# Substitutions in a minibinder against a transporter substrate-binding protein

The starting design was a helical minibinder of 77 residues, modelled against a transporter substrate-binding domain-containing protein from Enterobacterales.

Target sequence: LSNPVYLDQLAVASIEGYDTLDQLKGKKVGTVEGYAWVTQMENELEGSTTYPSSLNLAQDIQSKRIDAGLEGYGAAVVLNKNSNVKVRLLKADPR

Starting design: SEAAQREYARRDPDGALDFWVRKIAGDPEASERFLRILIRALIEGGALEAALERLASDDDVSNEVRSAFAYTLQRMQ

Folding the sequences together gives this model.
């Protein structure tokens, strides 16, 4: 079987279509509680809001209360694909 | 049985997804067990992205069901 990209890959969900951590600097970024890598990525972002669920995160991105979300690719797709929010795999993932 | 669920999901991933959405998404424990089996079958068959997009765009699927799917997917990472 092919590599399970949807289980290991991070994505950026944003109306603007961001896909690098550099683009997220200075932006209001959310993450989701419970991922093992969240603390590492919060350090890379120099601050972020941690949401209790992918649904809560998606609602704030879609309503423009925050600029972007950083989470698992599959969760981002299922909650954002049919919306104004673009989901792009994170480039140059430092993990 | 778990073996029967694995065979169902392998043979008919679209039907298994429909079954989960319509019949068991509201039962957290049974739902999570079946959904893990379904997600593995979808990955093995190359159909996970299509399933994600279908759930995202189907107006008859609630955000609560989508969130439950995302939660299980998160826990499998």
């Amino acid at each position: 079987l092919s590599n399970p990209v949807y289980l290991d890959q991070l994505a950026v969900a944003s109306i603007e279509g961001y896909d690098t951590l550099d683009q997220l600097k200075g932006k209001k970024v959310g993450t989701v509680e419970g991922y093992a890598w969240v603390t590492q990525m919060e350090n890379e972002l120099e601050g972020s809001t941690t949401y209790p669920s992918s649904l809560n995160l998606a609602q704030d991105i879609q309503s423009k209360r925050i600029d972007a979300g950083l989470e698992g690719y599959g969760a981002a797709v299922v909650l954002n694909k049919n919306s104004n929010v673009k989901v792009r795999l994170l480039k140059a993932d430092p993990r | 049985s778990e073996a029967a669920q694995r065979e169902y999901a392998r043979r008919d991933p679209d039907g298994a997804l429909d079954f989960w959405v319509r019949k068991i998404a509201g039962d957290p424990e049974a739902s999570e067990r079946f959904l893990r089996i379904l997600i593995r079958a979808l990955i093995e068959g190359g159909a996970l992205e299509a399933a994600l997009e279908r759930l995202a765009s189907d107006d008859d699927v609630s955000n609560e069901v989508r969130s439950a799917f995302a939660y299980t997917l998160q826990r499998m990472q």

The binder sat mainly on its fourth and fifth helices. Helix 4 lay against target Tyr6 and the stretch from Tyr73 to Lys81. Helix 5 reached target Glu33, Tyr35, Leu55, Gly74, Ala75 and Val78, while binder Ile43 and the terminal Gln77 both met target Leu7.

All structures and outcomes here were computed, and none was tested by experiment. Each mutant was built on the best design so far and compared with it, and only substitutions predicted to improve on it were carried forward.

## 1. p.Ile43Met

Binder Ile43, in helix 3, rested against target Leu7. The substitution p.Ile43Met was expected to weaken binding greatly. The mutant could not be placed reliably on the target, so its contacts were unknown. The longer, more flexible methionine may have been hard to accommodate here.

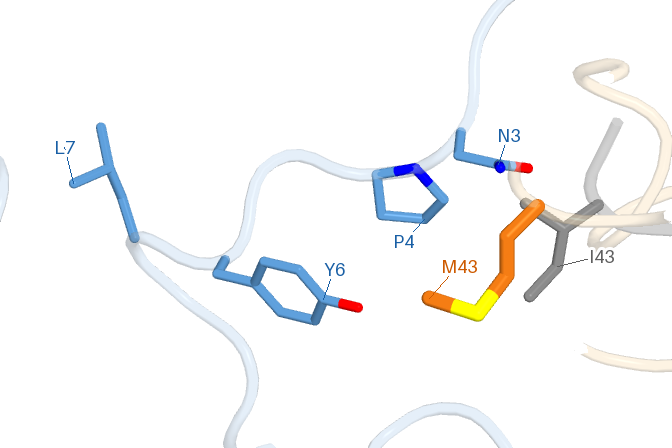
Close-up of p.Ile43Met with target Pro4, Tyr6 and Leu7, showing the old side chain in gray, the new one in orange and target residues in blue. These views use one predicted model apiece and draw its polar contacts as dashes; some don't hold up in repeat predictions, and the text doesn't count them.

## 2. p.Ser57Leu

Binder Ser57, in helix 4, only grazed target Asn82. The prediction for p.Ser57Leu was a better binder, and this mutant became the best design so far. Leu57 lay against target Lys81 and Asn82, and the backbone of binder Ala56 gained a hydrogen bond to Asn82. Leucine probably covered surface that serine was too small to reach, including the hydrocarbon stem of the lysine.

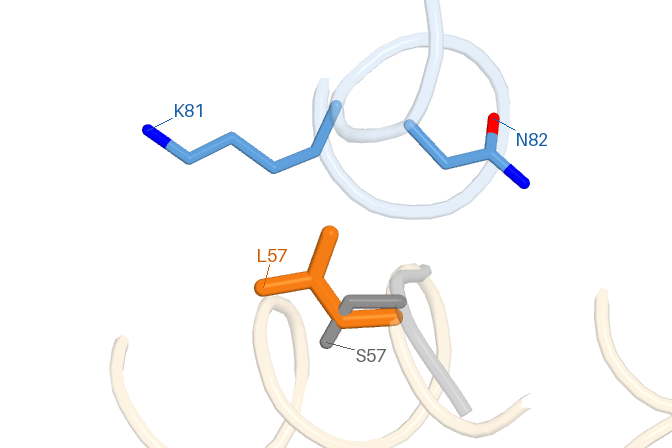
Close-up of p.Ser57Leu with target Lys81 and Asn82.

## 3. p.Glu53Asp

Binder Glu53, in helix 4, lay against target Lys81 and formed a salt bridge with it. Placing p.Glu53Asp in the best design so far shifted predicted binding unfavorably. Asp53 kept both interactions, but binder Glu49 lost its hydrogen bond to target Tyr73, and binder Leu52 and Ala56 lost contact with target Val78 and Lys81, respectively. Holding the salt bridge with a shorter side chain may have unsettled the helix.

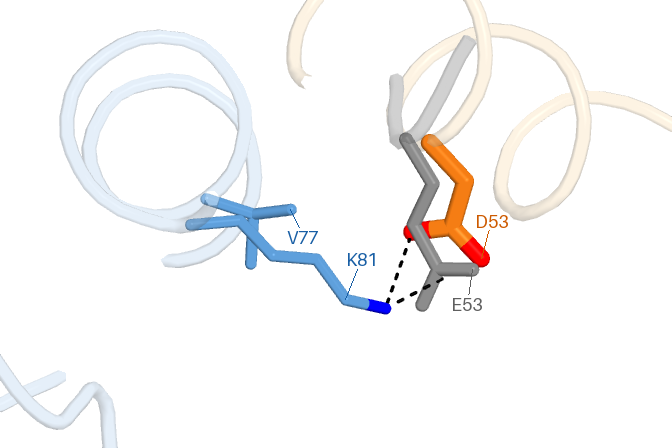
Close-up of p.Glu53Asp with target Val77 and Lys81.

## 4. p.Gln74Arg

In the best design so far, Gln74 of helix 5 hydrogen-bonded to target Tyr35 and Ser54 and touched Tyr35 and Ala75. The binder bearing p.Gln74Arg was predicted to engage the target less tightly. Arg74 lay against target Val32 and Tyr35 but made neither hydrogen bond. The loss of these polar interactions probably outweighed a new contact between binder Ala70 and target Leu79.

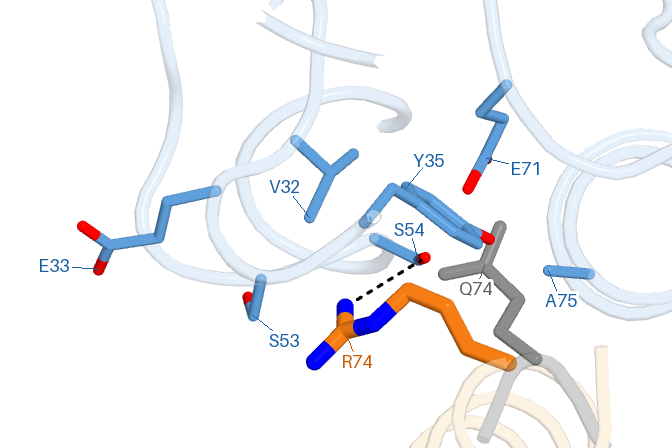
Close-up of p.Gln74Arg with target Val32, Tyr35, Ser54 and Ala75.

## 5. p.Ile43Ala

The substitution p.Ile43Ala shortened the helix 3 side chain that touched target Leu7. Against the best design so far, its predicted binding was judged about equivalent, and isoleucine was retained. Ala43 touched target Pro4 instead. The full bulk of isoleucine was apparently dispensable in this design.

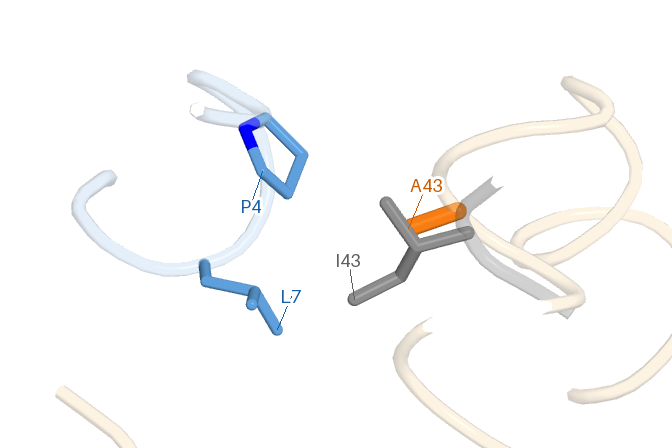
Close-up of p.Ile43Ala with target Pro4 and Leu7.

## 6. p.Glu49Leu

Binder Glu49, in helix 4, lay against target Tyr6 and Tyr73 and hydrogen-bonded to the latter. Introducing p.Glu49Leu was expected to weaken binding considerably. Leu49 kept only the Tyr6 contact, and the hydrogen bond from binder Ala56 to target Asn82 disappeared, although binder Leu73 reached target Leu7. Leucine has no polar group to offer a tyrosine hydroxyl, which likely contributed.

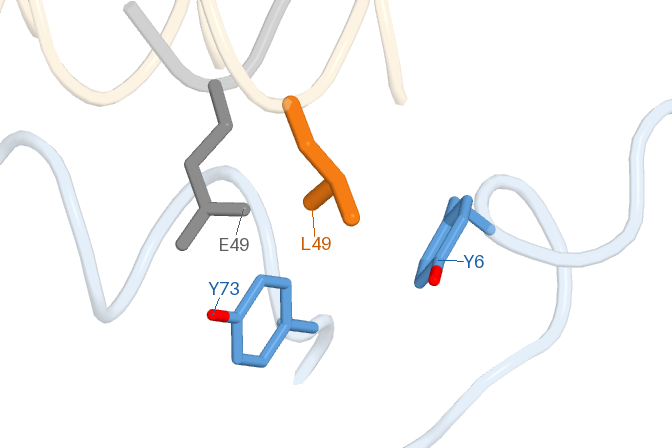
Close-up of p.Glu49Leu with target Tyr6 and Tyr73.

## 7. p.Leu57Met

Binder Leu57 covered target Lys81 and Asn82. With p.Leu57Met, the prediction was for a far worse binder. Met57 touched the same two residues, so the contacts did not explain the result. The compact, branched shape of leucine may have mattered in addition to its hydrophobicity.

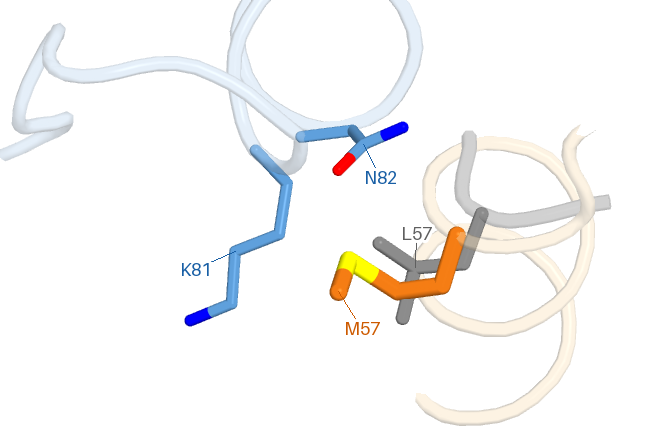
Close-up of p.Leu57Met with target Lys81 and Asn82.

## 8. p.Gln74Glu

The substitution p.Gln74Glu put a carboxylate in place of the binder amide that hydrogen-bonded to target Tyr35 and Ser54. It shifted predicted binding sharply for the worse, and no dependable model of the complex emerged. Glutamate matches glutamine in size but is charged and cannot normally donate a hydrogen bond, which suggested that the site depended on amide chemistry.

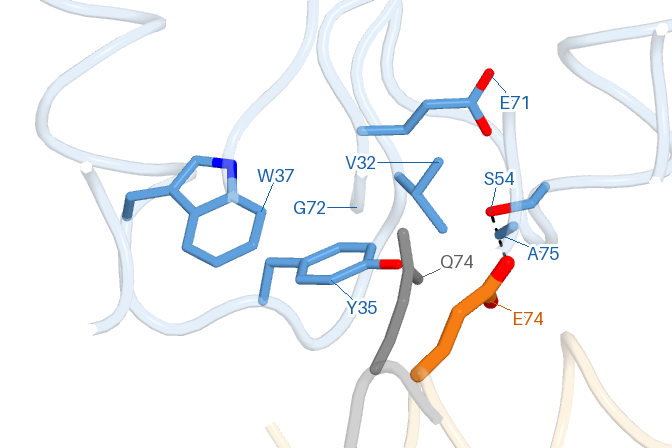
Close-up of p.Gln74Glu with target Tyr35, Ser54, Glu71 and Ala75.

## 9. p.Leu48Tyr

Binder Leu48, in helix 4, rested on target Tyr6. The binder bearing p.Leu48Tyr was predicted to engage the target more tightly and became the best design so far, now carrying Tyr48 and Leu57.

Tyr48 still met Tyr6, while binder Leu52, Arg66 and Phe69 gained contacts with target Tyr73, Leu79 and Val78, respectively. Binder Leu55 left target Val78, and the hydrogen bond from binder Ala56 to target Asn82 was lost. The aromatic ring may have suited Tyr6 better and subtly reseated both helices.

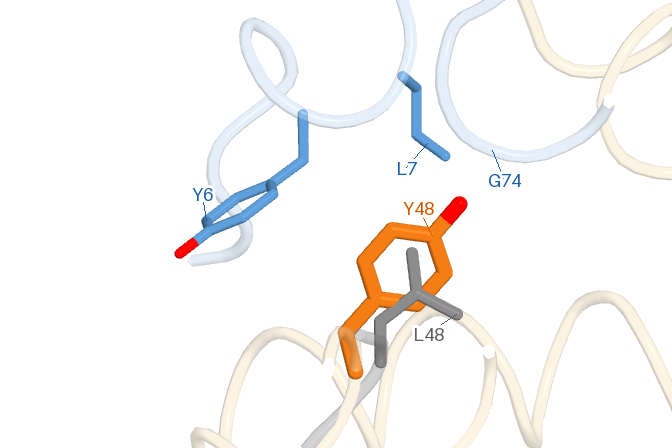
Close-up of p.Leu48Tyr with target Tyr6, Leu7 and Gly74.

## 10. p.Asp59Glu

Binder Asp59, in the loop between helices 4 and 5, made only marginal contact with target Asn82. The predicted binding of p.Asp59Glu was judged much worse than that of the best design so far. Glu59 found no stable partner, and the binder shifted. Binder Leu73 reached target Leu7, but the Glu49 hydrogen bond to target Tyr73 and the Glu53 salt bridge to target Lys81 were lost. Aspartate may have helped to shape the loop, a role that charge alone could not fill.

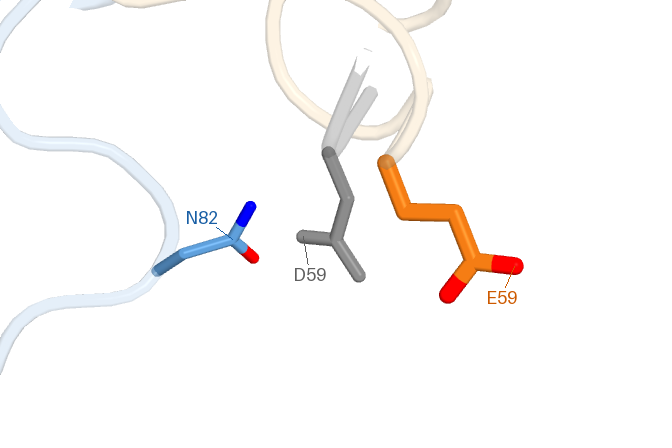
Close-up of p.Asp59Glu with target Asn82.

## 11. p.Asp59Ala

The substitution p.Asp59Ala removed the loop carboxylate that skimmed target Asn82. It was expected to weaken binding greatly. Ala59 had no consistent target contact, and binder Arg66, Met76 and Gln77 lost touch with target Leu79, Leu7 and Asp8, respectively. These distant losses were again compatible with a structural role for aspartate within the binder.

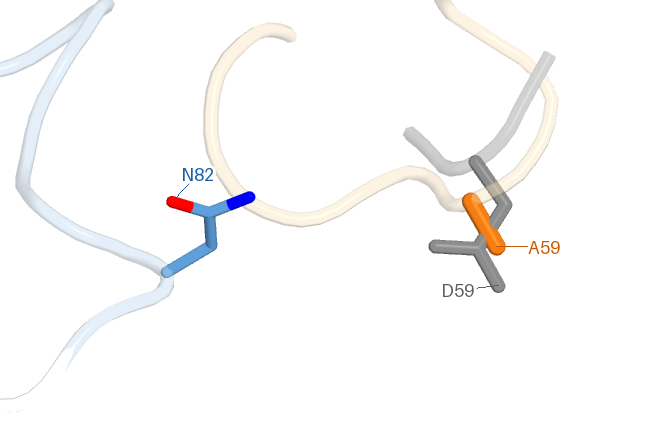
Close-up of p.Asp59Ala with target Asn82.

## 12. p.Gln77Phe

The binder's terminal Gln77 hydrogen-bonded to target Trp37 and the backbone of Leu7, and lay against Asp8 and Tyr35. The prediction for p.Gln77Phe was a much poorer binder. Phe77 touched target Leu7 and Asp8 without either hydrogen bond, and binder Met76 lost its contact with Leu7. Despite the aromatic residues nearby, this site seemed to call for a polar partner.

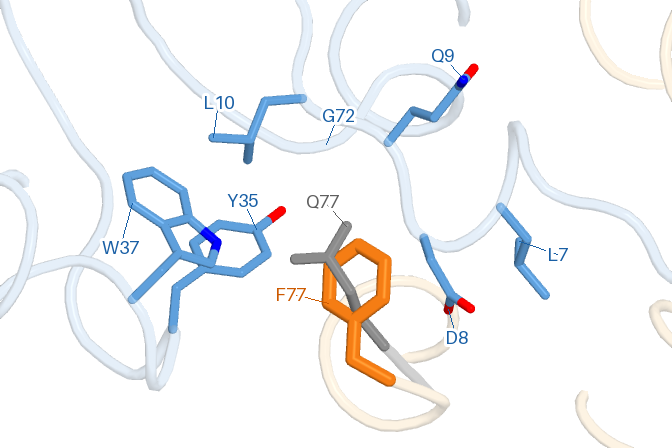
Close-up of p.Gln77Phe with target Leu7, Asp8, Tyr35 and Trp37.

## 13. p.Ile43Gly

In the best design so far, Ile43 touched both target Tyr6 and Leu7. Placing p.Ile43Gly in this design shifted predicted binding very unfavorably. Gly43 made no lasting contact and the binder moved, separating binder Arg66 from target Leu79 and breaking the Gln77 hydrogen bond to target Trp37. Glycine may have both removed the packing and loosened helix 3. Alanine, which favors helices, had been tolerated, though before Tyr48 was introduced.

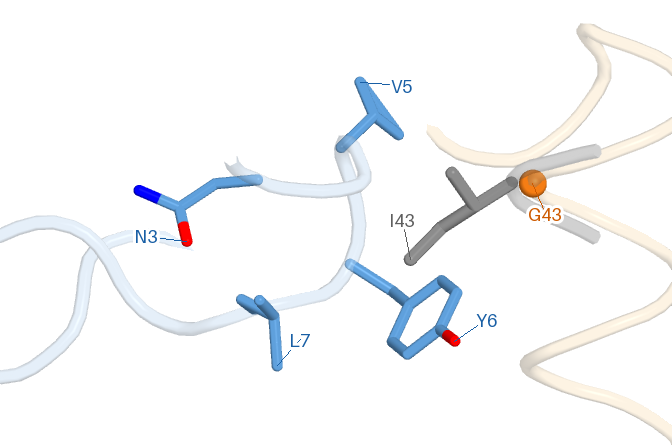
Close-up of p.Ile43Gly with target Tyr6 and Leu7.

## 14. p.Leu52Ala

Binder Leu52, in helix 4, nestled against target Tyr73, Gly74, Val77 and Val78. The binder bearing p.Leu52Ala was predicted to engage the target far less tightly. Its position on the target could not be established. Alanine probably left a cavity in the middle of this hydrophobic patch.

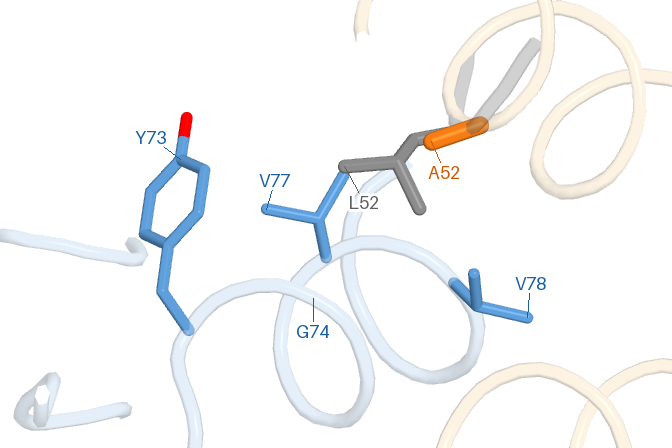
Close-up of p.Leu52Ala, laid onto the earlier design's pose, with target Tyr73, Gly74, Val77 and Val78.

## 15. p.Gln74Ala

With Tyr48 in place, binder Gln74 hydrogen-bonded to the backbone of target Glu33 and rested on Tyr35. The predicted binding of p.Gln74Ala was judged far worse than that of the best design so far, and no trustworthy arrangement of the two chains was found. Alanine lacks both the reach and the amide of glutamine, so it presumably could not sustain these interactions.

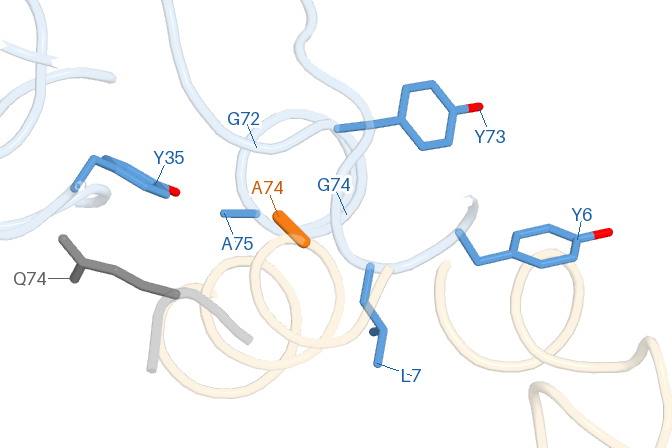
Close-up of p.Gln74Ala, laid onto the earlier design's pose, with target Tyr35, Gly72 and Ala75.

## 16. p.Gln74Phe

The substitution p.Gln74Phe placed an aromatic ring where the binder's glutamine met target Tyr35 and the Glu33 backbone. It was expected to weaken binding severely, and the binding mode was left uncertain. Charged, small and aromatic replacements had now all fared worse, pointing to a preference for a neutral hydrogen-bonding side chain.

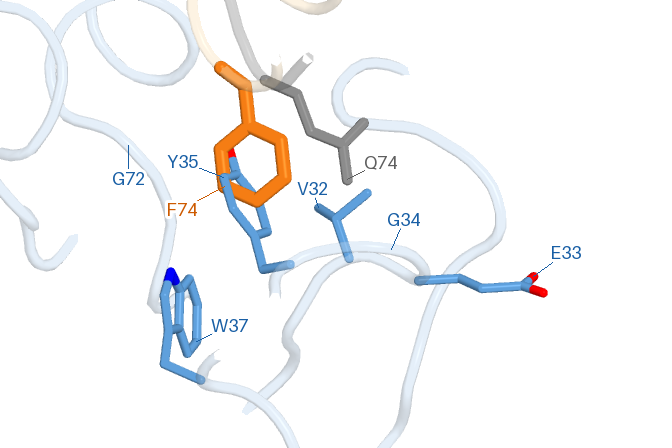
Close-up of p.Gln74Phe, laid onto the earlier design's pose, with target Glu33, Gly34, Tyr35 and Trp37.

## 17. p.Asn63Phe

Binder Asn63, in helix 5, touched target Leu55. The p.Asn63Phe mutant was predicted to be a much worse binder. Phe63 reached target Leu55, Gln59 and Leu79, and binder Ala70 also met Leu79. However, binder Ala56, Arg66 and Gln77 lost their contacts with target Lys81, Leu79 and Asp8, respectively. The bulky ring may have gained local packing at the expense of the wider fit.

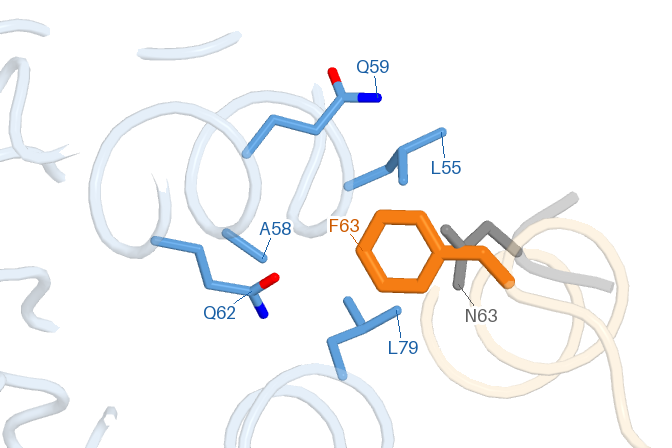
Close-up of p.Asn63Phe with target Leu55, Gln59 and Leu79.

## 18. p.Arg66Tyr

Binder Arg66, in helix 5, lay across target Val78 and Leu79. In the best design so far, p.Arg66Tyr caused a large unfavorable shift in predicted binding. The binder adopted a different orientation, with Tyr66 against target Gly74. A rigid ring probably could not follow the surface as the flexible stem of arginine had.

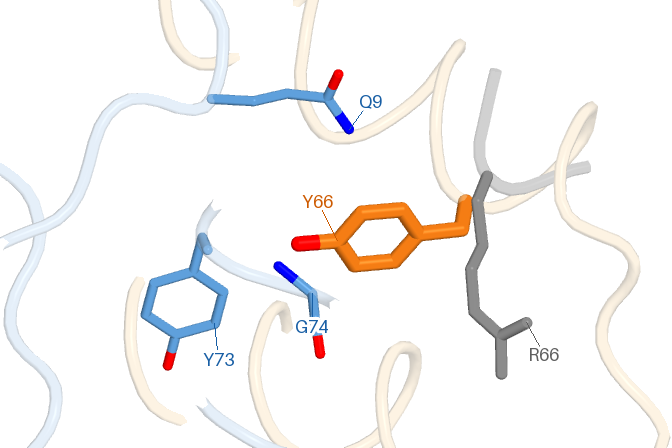
Close-up of p.Arg66Tyr, with the old binder laid onto the new pose, showing target Gln9, Tyr73 and Gly74.

## 19. p.Leu52Phe

The substitution p.Leu52Phe enlarged the binder side chain seated on target Tyr73, Gly74, Val77 and Val78. The mutant was predicted to engage the target much less tightly and yielded no convincing complex. Together with the alanine result, this suggested a site closely matched to leucine, with too little room for a phenyl ring.

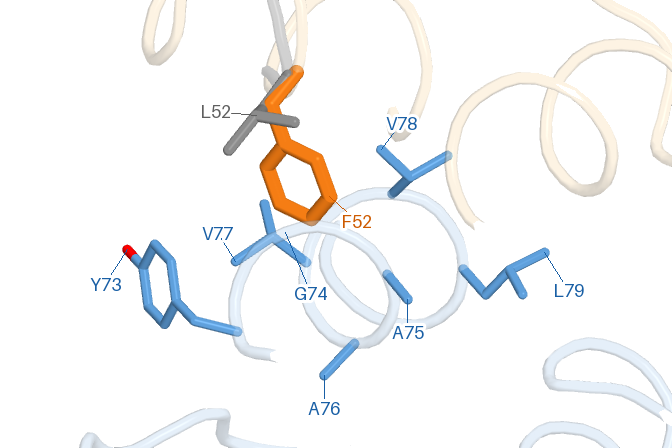
Close-up of p.Leu52Phe, laid onto the earlier design's pose, with target Tyr73, Gly74, Val77 and Val78.

## The final design and what the target favored

The best design overall was p.Leu48Tyr + p.Ser57Leu. It was predicted to bind far better than the starting design, and its interface was modelled with confidence.

Final design: SEAAQREYARRDPDGALDFWVRKIAGDPEASERFLRILIRALIEGGAYEAALERLALDDDVSNEVRSAFAYTLQRMQ

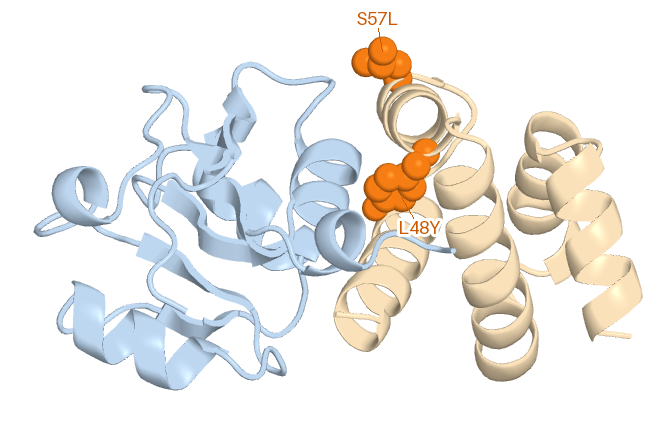
The whole final complex, with the target in pale blue, the binder in pale orange and the side chains that differ from the start as orange spheres.

The predictions favored a closely fitted hydrophobic center, with binder Leu52 on the target surface formed by Tyr73, Gly74, Val77 and Val78, and the flexible Arg66 across Val78 and Leu79. The gains came on either side along helix 4, from an aromatic residue at binder position 48 against target Tyr6 and leucine at 57 against target Lys81 and Asn82.

Around this center, the predictions favored specific polar partners. Binder Glu49 hydrogen-bonded to target Tyr73, and Glu53 paired with target Lys81, where the shorter aspartate fared worse. Binder Gln74 supplied a neutral amide beside target Glu33 and Tyr35, and Gln77 another for target Trp37 and the Leu7 backbone. Binder Asp59 was preferred despite scant target contact, and position 43 accommodated isoleucine or, in the one design tested, alanine.

The changes to avoid, on these predictions, were resizing binder Leu52, replacing the polar partners or Asp59, placing aromatic rings at 63 or 66, and using methionine at 43 or 57 or glycine at 43.